Single edits to a minibinder against Rhizopus nitrogen permease regulator 2

The target was nitrogen permease regulator 2 from Rhizopus, possibly a single domain of it.

Target sequence: MEFHGFPRIHSIFYAVFDIIKGTVVKHQVPEGSITPQTHNSSCISETDPQHGKTLIDFEAISEYIIPKKQLYKRLVTLCTNGYKVMGCPVVLNDHERYRHFRNEFRFNLCFVFEQDAETSSYEAVVRKLSRVLEGLEV

Starting binder: MSEKQKEIEEVFEEALPDMRPPNKKVMKGFQEILAKAKSPKDQIIIMLEILIEFSKKSESAEDLAEAFAKRRKQ

Modelled complex:
Amino acid sequence: MEFHGFPRIHSIFYAVFDIIKGTVVKHQVPEGSITPQTHNSSCISETDPQHGKTLIDFEAISEYIIPKKQLYKRLVTLCTNGYKVMGCPVVLNDHERYRHFRNEFRFNLCFVFEQDAETSSYEAVVRKLSRVLEGLEV
Amino acid sequence: MSEKQKEIEEVFEEALPDMRPPNKKVMKGFQEILAKAKSPKDQIIIMLEILIEFSKKSESAEDLAEAFAKRRKQ
Repeated sequence: MEFHGFPRIHSIFYAVFDIIKGTVVKHQVPEGSITPQTHNSSCISETDPQHGKTLIDFEAISEYIIPKKQLYKRLVTLCTNGYKVMGCPVVLNDHERYRHFRNEFRFNLCFVFEQDAETSSYEAVVRKLSRVLEGLEV
Repeated sequence: MSEKQKEIEEVFEEALPDMRPPNKKVMKGFQEILAKAKSPKDQIIIMLEILIEFSKKSESAEDLAEAFAKRRKQ
């Protein structure tokens, strides 16, 4: 056994807040794991639930993935559809850039596990990667 | 290797200290694949793909590195 205390990761996804569309999945690994596609509306995989079927009902939980206020820079865990979703939501308020457009940038890098998984071993990588992504101005 | 690339690698090493690399050949193979990353974001994506594969399998990391290299060639 090579990975003590590191439960299986079923998916990792990157959610951002879009002013028009709301919370959307910008990237997902594996592709199709959270939403059928990120930018391909003509893909027939939407009609093939056996291939690329999603793990969770993202739309049902999207408002908890990108919260409006009080949970930013805190590790947030929620359970849905027999899975556990863990992320550290971030809000960027670049005073010079976002103030001109009255925009803020909100995102969450989320890891998806089985509901009963002990996920504490992944908490540090989630927090530290969220800080790296903050610096990249995704 | 860029400063940002090193920073990202250090995050994974610091955050996952109990996750054991299998051997130096496999680590070198991963580093060669990661050196071809087009951006810091692409590097993160590749490392997360590797992390997911490690979490799925108890198979040897040599087999995993070979499978990953084949996938990136496609």

None of these binders was made or assayed, and all structures and binding effects are predictions.

The first design carried L51→V in the binder's third helix, where leucine had rested against target I9, F111 and Y122. The predicted interaction was about as strong as that of the incumbent, the best design so far, which at this point was the starting binder. Valine met target I12, F111 and L129 in a shifted pose. The smaller hydrophobic residue apparently traded one set of nonpolar neighbors for another, and the edit was not retained.

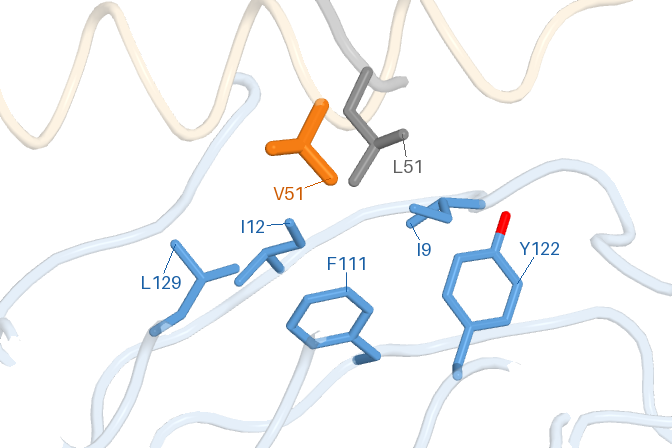
L51→V near target I9, I12, F111, Y122 and L129, with the old side chain in gray, the new one in orange and target residues in blue. In every panel, a dashed line is a polar contact in that particular model; the text counts only contacts that most of the models share.

The next design made the edit L48→W, also in the third helix, at a leucine that lay against target I12 and L109. The result was a large loss of predicted affinity. No reliable pose emerged, so the new contacts were unknown. Tryptophan is hydrophobic, but its rigid double ring may have been too large for the space.

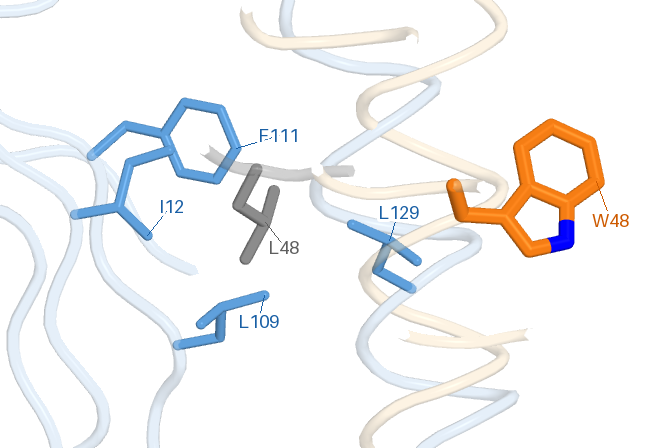
L48→W with target I12, L109, F111 and L129.

In the binder's first helix, V11→Y replaced a valine that touched target K128 and L129. Predicted binding went down sharply, and the binder could not be placed with confidence. A long aromatic side chain plausibly kept this helix from lying close to the target's helix.

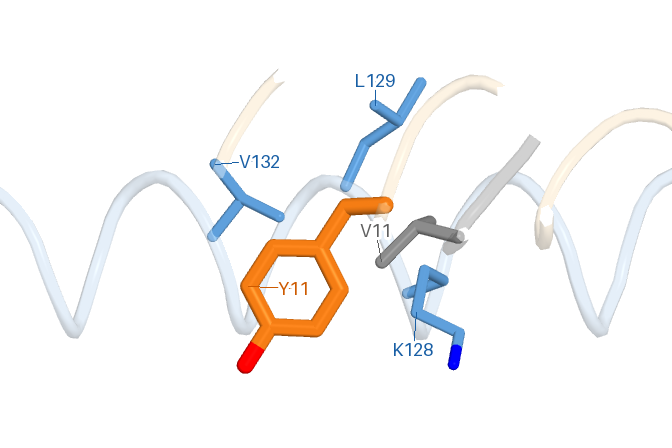
V11→Y with target K128, L129 and V132.

The edit S55→D altered a third-helix serine that contacted target R8 and I9 and formed a hydrogen bond with the I9 backbone. Predicted affinity stood far below that of the incumbent, and the pose was uncertain. Although the nearby arginine might seem to invite an acid, aspartate is larger than serine and cannot normally donate a hydrogen bond, so it may have fitted poorly against the target's main chain.

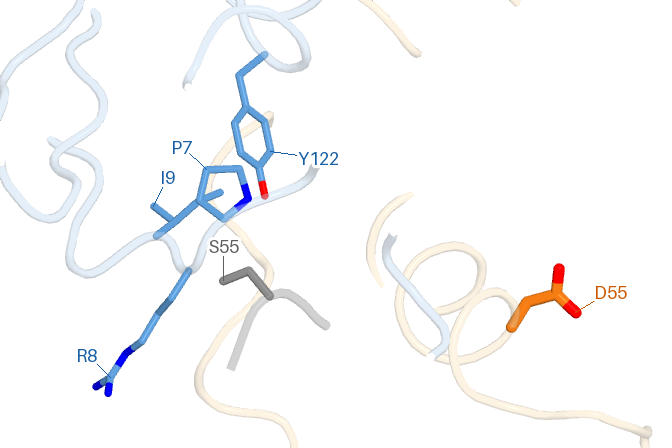
S55→D with target P7, R8, I9 and Y122.

The edit S58→K fell in a binder loop, where serine had no consistent contact with the target. Swapped into the incumbent, it left predicted binding essentially unaltered. Lysine found no lasting partner either, as expected of a position facing solvent. Some contacts rearranged elsewhere without net benefit, and the edit was set aside.

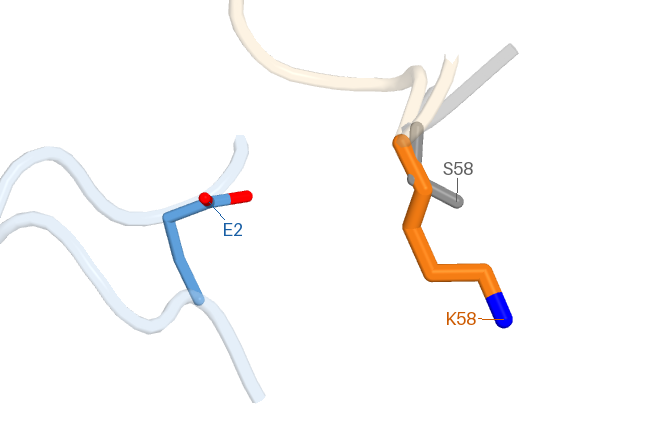
S58→K with target E2.

Back in the first helix, I8→Y replaced an isoleucine that only grazed target V132. In this binder, the edit greatly reduced predicted binding and left no dependable pose. So light a contact did not explain the loss, though the ring may have crowded the target or disturbed the packing of the binder's own helices.

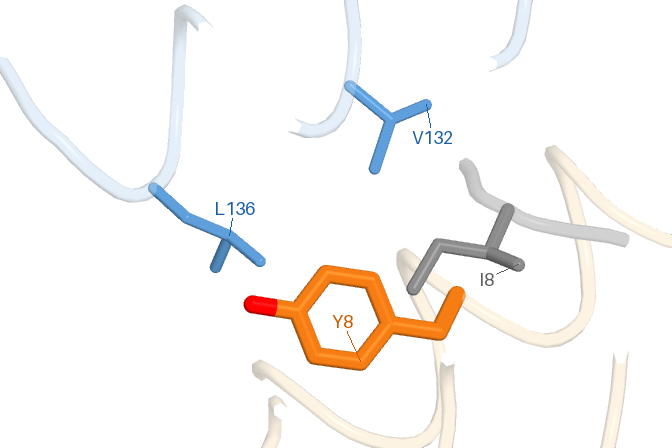
I8→Y with target V132 and L136.

The edit M19→L changed a first-helix methionine that lay against the target's aromatic F3 and F6. The modelled interaction lost strength against the incumbent. Leucine kept F6 but no longer reached F3, and binder F12, A15 and L16 each gave up a contact. Those latter contacts had also lapsed with L51→V and S58→K at no evident cost, so the likelier cause was the loss of methionine's flexible reach.

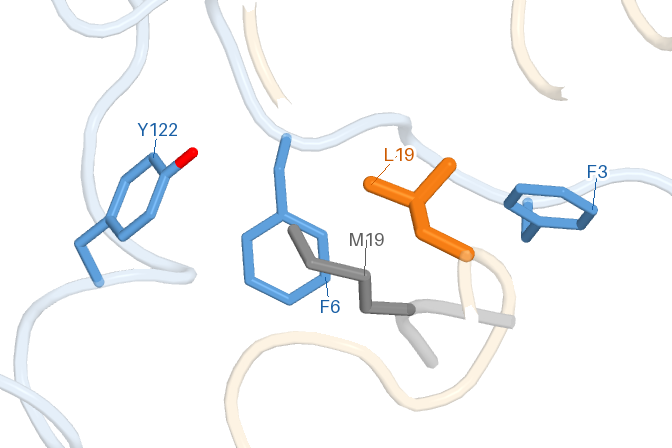
M19→L with target F3, F6 and Y122.

In the third helix, I52→V shortened an isoleucine nestled among target I9, I12 and V29. Predicted affinity remained roughly at parity. Valine still touched I9 and I12 and met P30 in place of V29, suggesting that either branched hydrophobic residue could cover this patch. The incumbent kept its isoleucine.

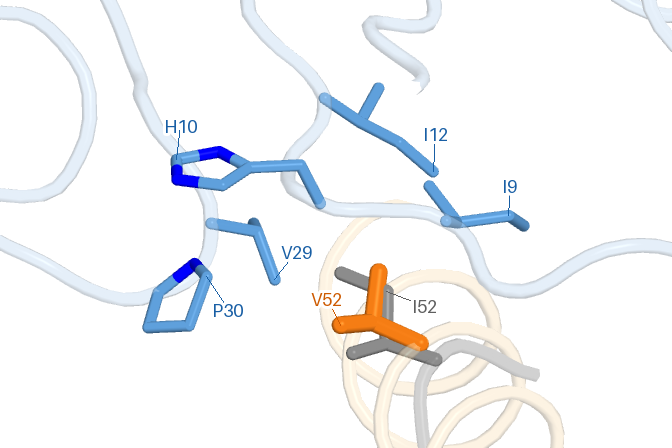
I52→V with target I9, I12, V29 and P30.

With L48→E, an acid replaced the binder leucine that contacted target I12 and L109. Predicted binding fell steeply, and no trustworthy arrangement of the complex was found. Burying a carboxylate among nonpolar side chains would cost it its water without supplying a partner for the charge.

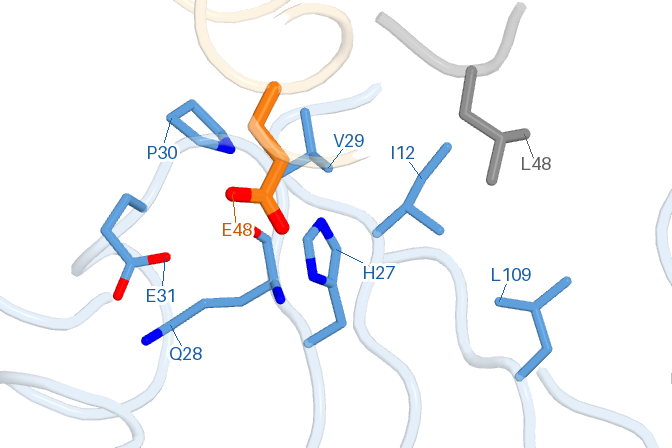
L48→E with target I12, V29, E31 and L109.

The edit L48→Y put a phenol ring at the same site beside target I12 and L109. Computed affinity was far below the incumbent's, again without a well-defined pose. Taken with tryptophan and glutamate, this suggested that the site required both nonpolar character and a size close to leucine's.

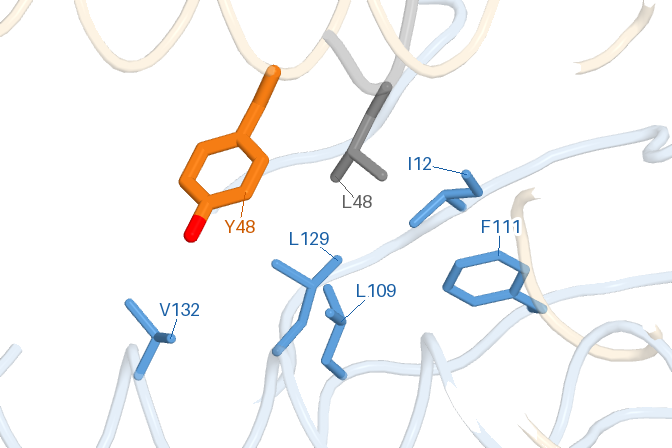
L48→Y with target I12, L109, F111 and L129.

One helical turn earlier in the binder, I44→T replaced an isoleucine resting on target L133. The edit severely impaired predicted binding, and the binder's placement became uncertain. Threonine shares isoleucine's branching but is shorter and bears a hydroxyl, which probably suited this oily surface poorly.

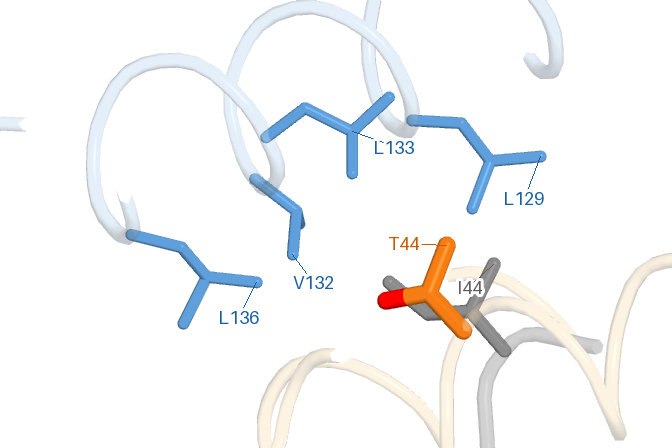
I44→T with target L129, V132, L133 and L136.

The edit S55→V returned to the binder serine that touched target R8 and I9 and hydrogen bonded to the latter's backbone. It reduced predicted binding by a wide margin, and no credible pose was obtained. Valine and aspartate are chemically very different, but both are bulkier than serine and lack its hydroxyl, so the site probably depended on a small hydrogen-bonding side chain.

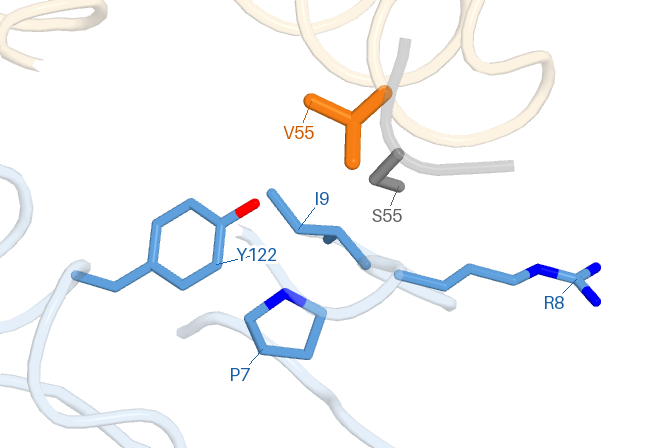
S55→V with target P7, R8, I9 and Y122.

Another design, I44→L, exchanged the binder isoleucine on target L133 for its isomer. The predicted interaction kept about the strength of the incumbent's. Leucine preserved the L133 contact and also reached target L129. Set beside threonine, this implied that hydrophobic bulk mattered more here than exact shape. The edit was not carried forward.

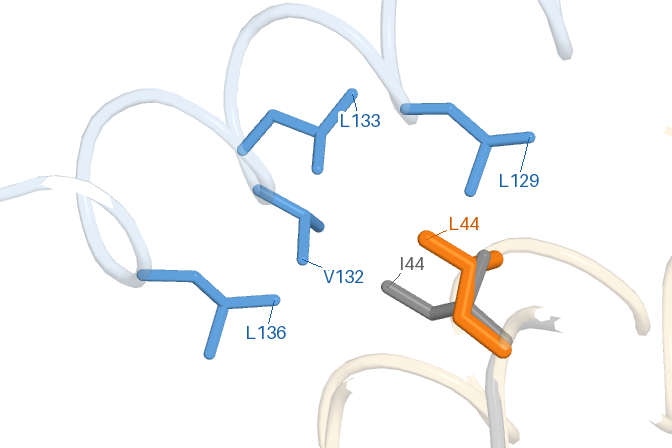
I44→L with target L129, V132, L133 and L136.

In the first helix, A15→I enlarged an alanine that touched target A124 and V125. It brought a large gain in predicted affinity, and this design became the incumbent. Isoleucine lay against target V125 and L129, probably filling nonpolar space that a methyl group had left open. The surrounding contacts adjusted as well: binder V11 moved from target K128 and L129 to V132, while binder M47 gained contact with L129 and binder F12 lost it.

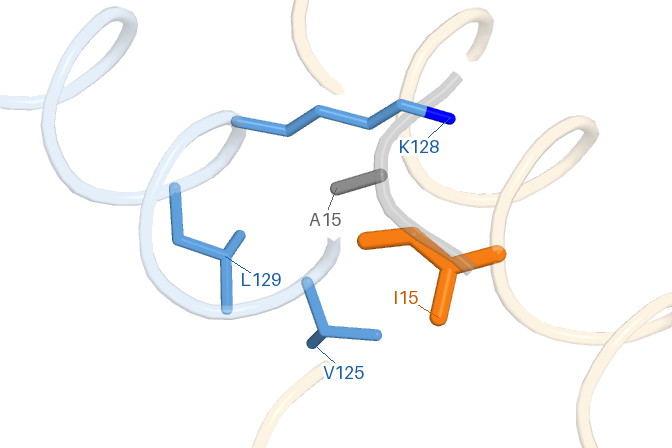
A15→I with target V125, K128 and L129.

On this new background, R20→S shortened a binder loop arginine that had no persistent target contact. Predicted binding went down, and the edit was discarded. Serine made no steady contact either, so the contacts offered no explanation. The arginine may have supported the loop or brushed the target intermittently.

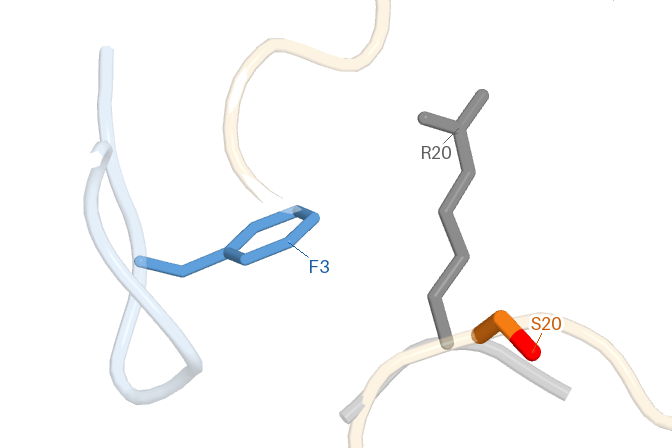
R20→S with target F3.

The edit K57→P, in the loop after the binder's third helix, replaced a lysine lying against target M1. Predicted affinity stood above that of the incumbent, and the edit was kept. Proline only skimmed target M1 and R8, so direct packing hardly accounted for the gain. Its ring may have stiffened the loop just beyond binder S55, or removing a positive charge near target R8 may have helped.

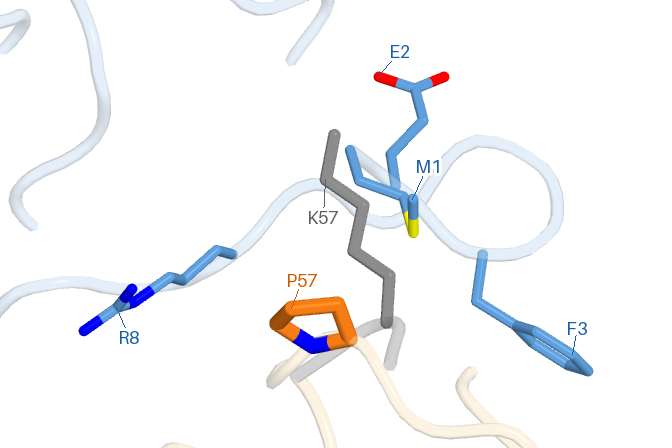
K57→P with target M1, E2, F3 and R8.

The best design overall therefore combined A15→I and K57→P. It had a confidently modelled interface and was predicted to bind far better than the starting binder.

Final binder: MSEKQKEIEEVFEEILPDMRPPNKKVMKGFQEILAKAKSPKDQIIIMLEILIEFSKPSESAEDLAEAFAKRRKQ

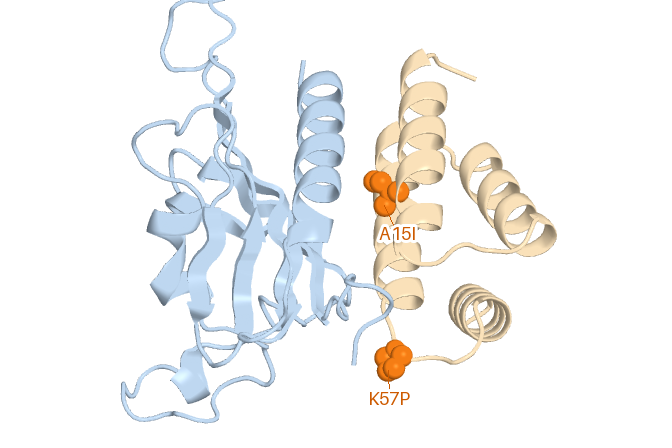
The final complex, with the target in pale blue, the binder in pale orange and the side chains changed by A15→I and K57→P as orange spheres.

Overall, the predictions favored aliphatic side chains of well-matched size on two binder helices. In the first helix, binder I8, V11 and I15 covered target V125, L129 and V132, with isoleucine much preferred to alanine at position 15. Methionine was preferred to leucine at position 19, where it finally lay against target F6 and Y122. In the third helix, position 44 accepted isoleucine or leucine against target L133, position 48 favored leucine against target I12, and positions 51 and 52 tolerated valine without benefit.

At the margins, the predictions favored binder S55, with its hydrogen bond to the backbone of target I9, along with proline at position 57 and arginine at position 20, which touched target F3 in the final model. The salt bridge from binder E14 to target K128 and the hydrogen bond from binder K4 to the backbone of target G135 were present but never tested by an edit. The changes to avoid, according to the predictions, were large aromatic residues at binder positions 8, 11 and 48, polar or charged residues at 44 and 48, and bulkier side chains without a hydroxyl at 55.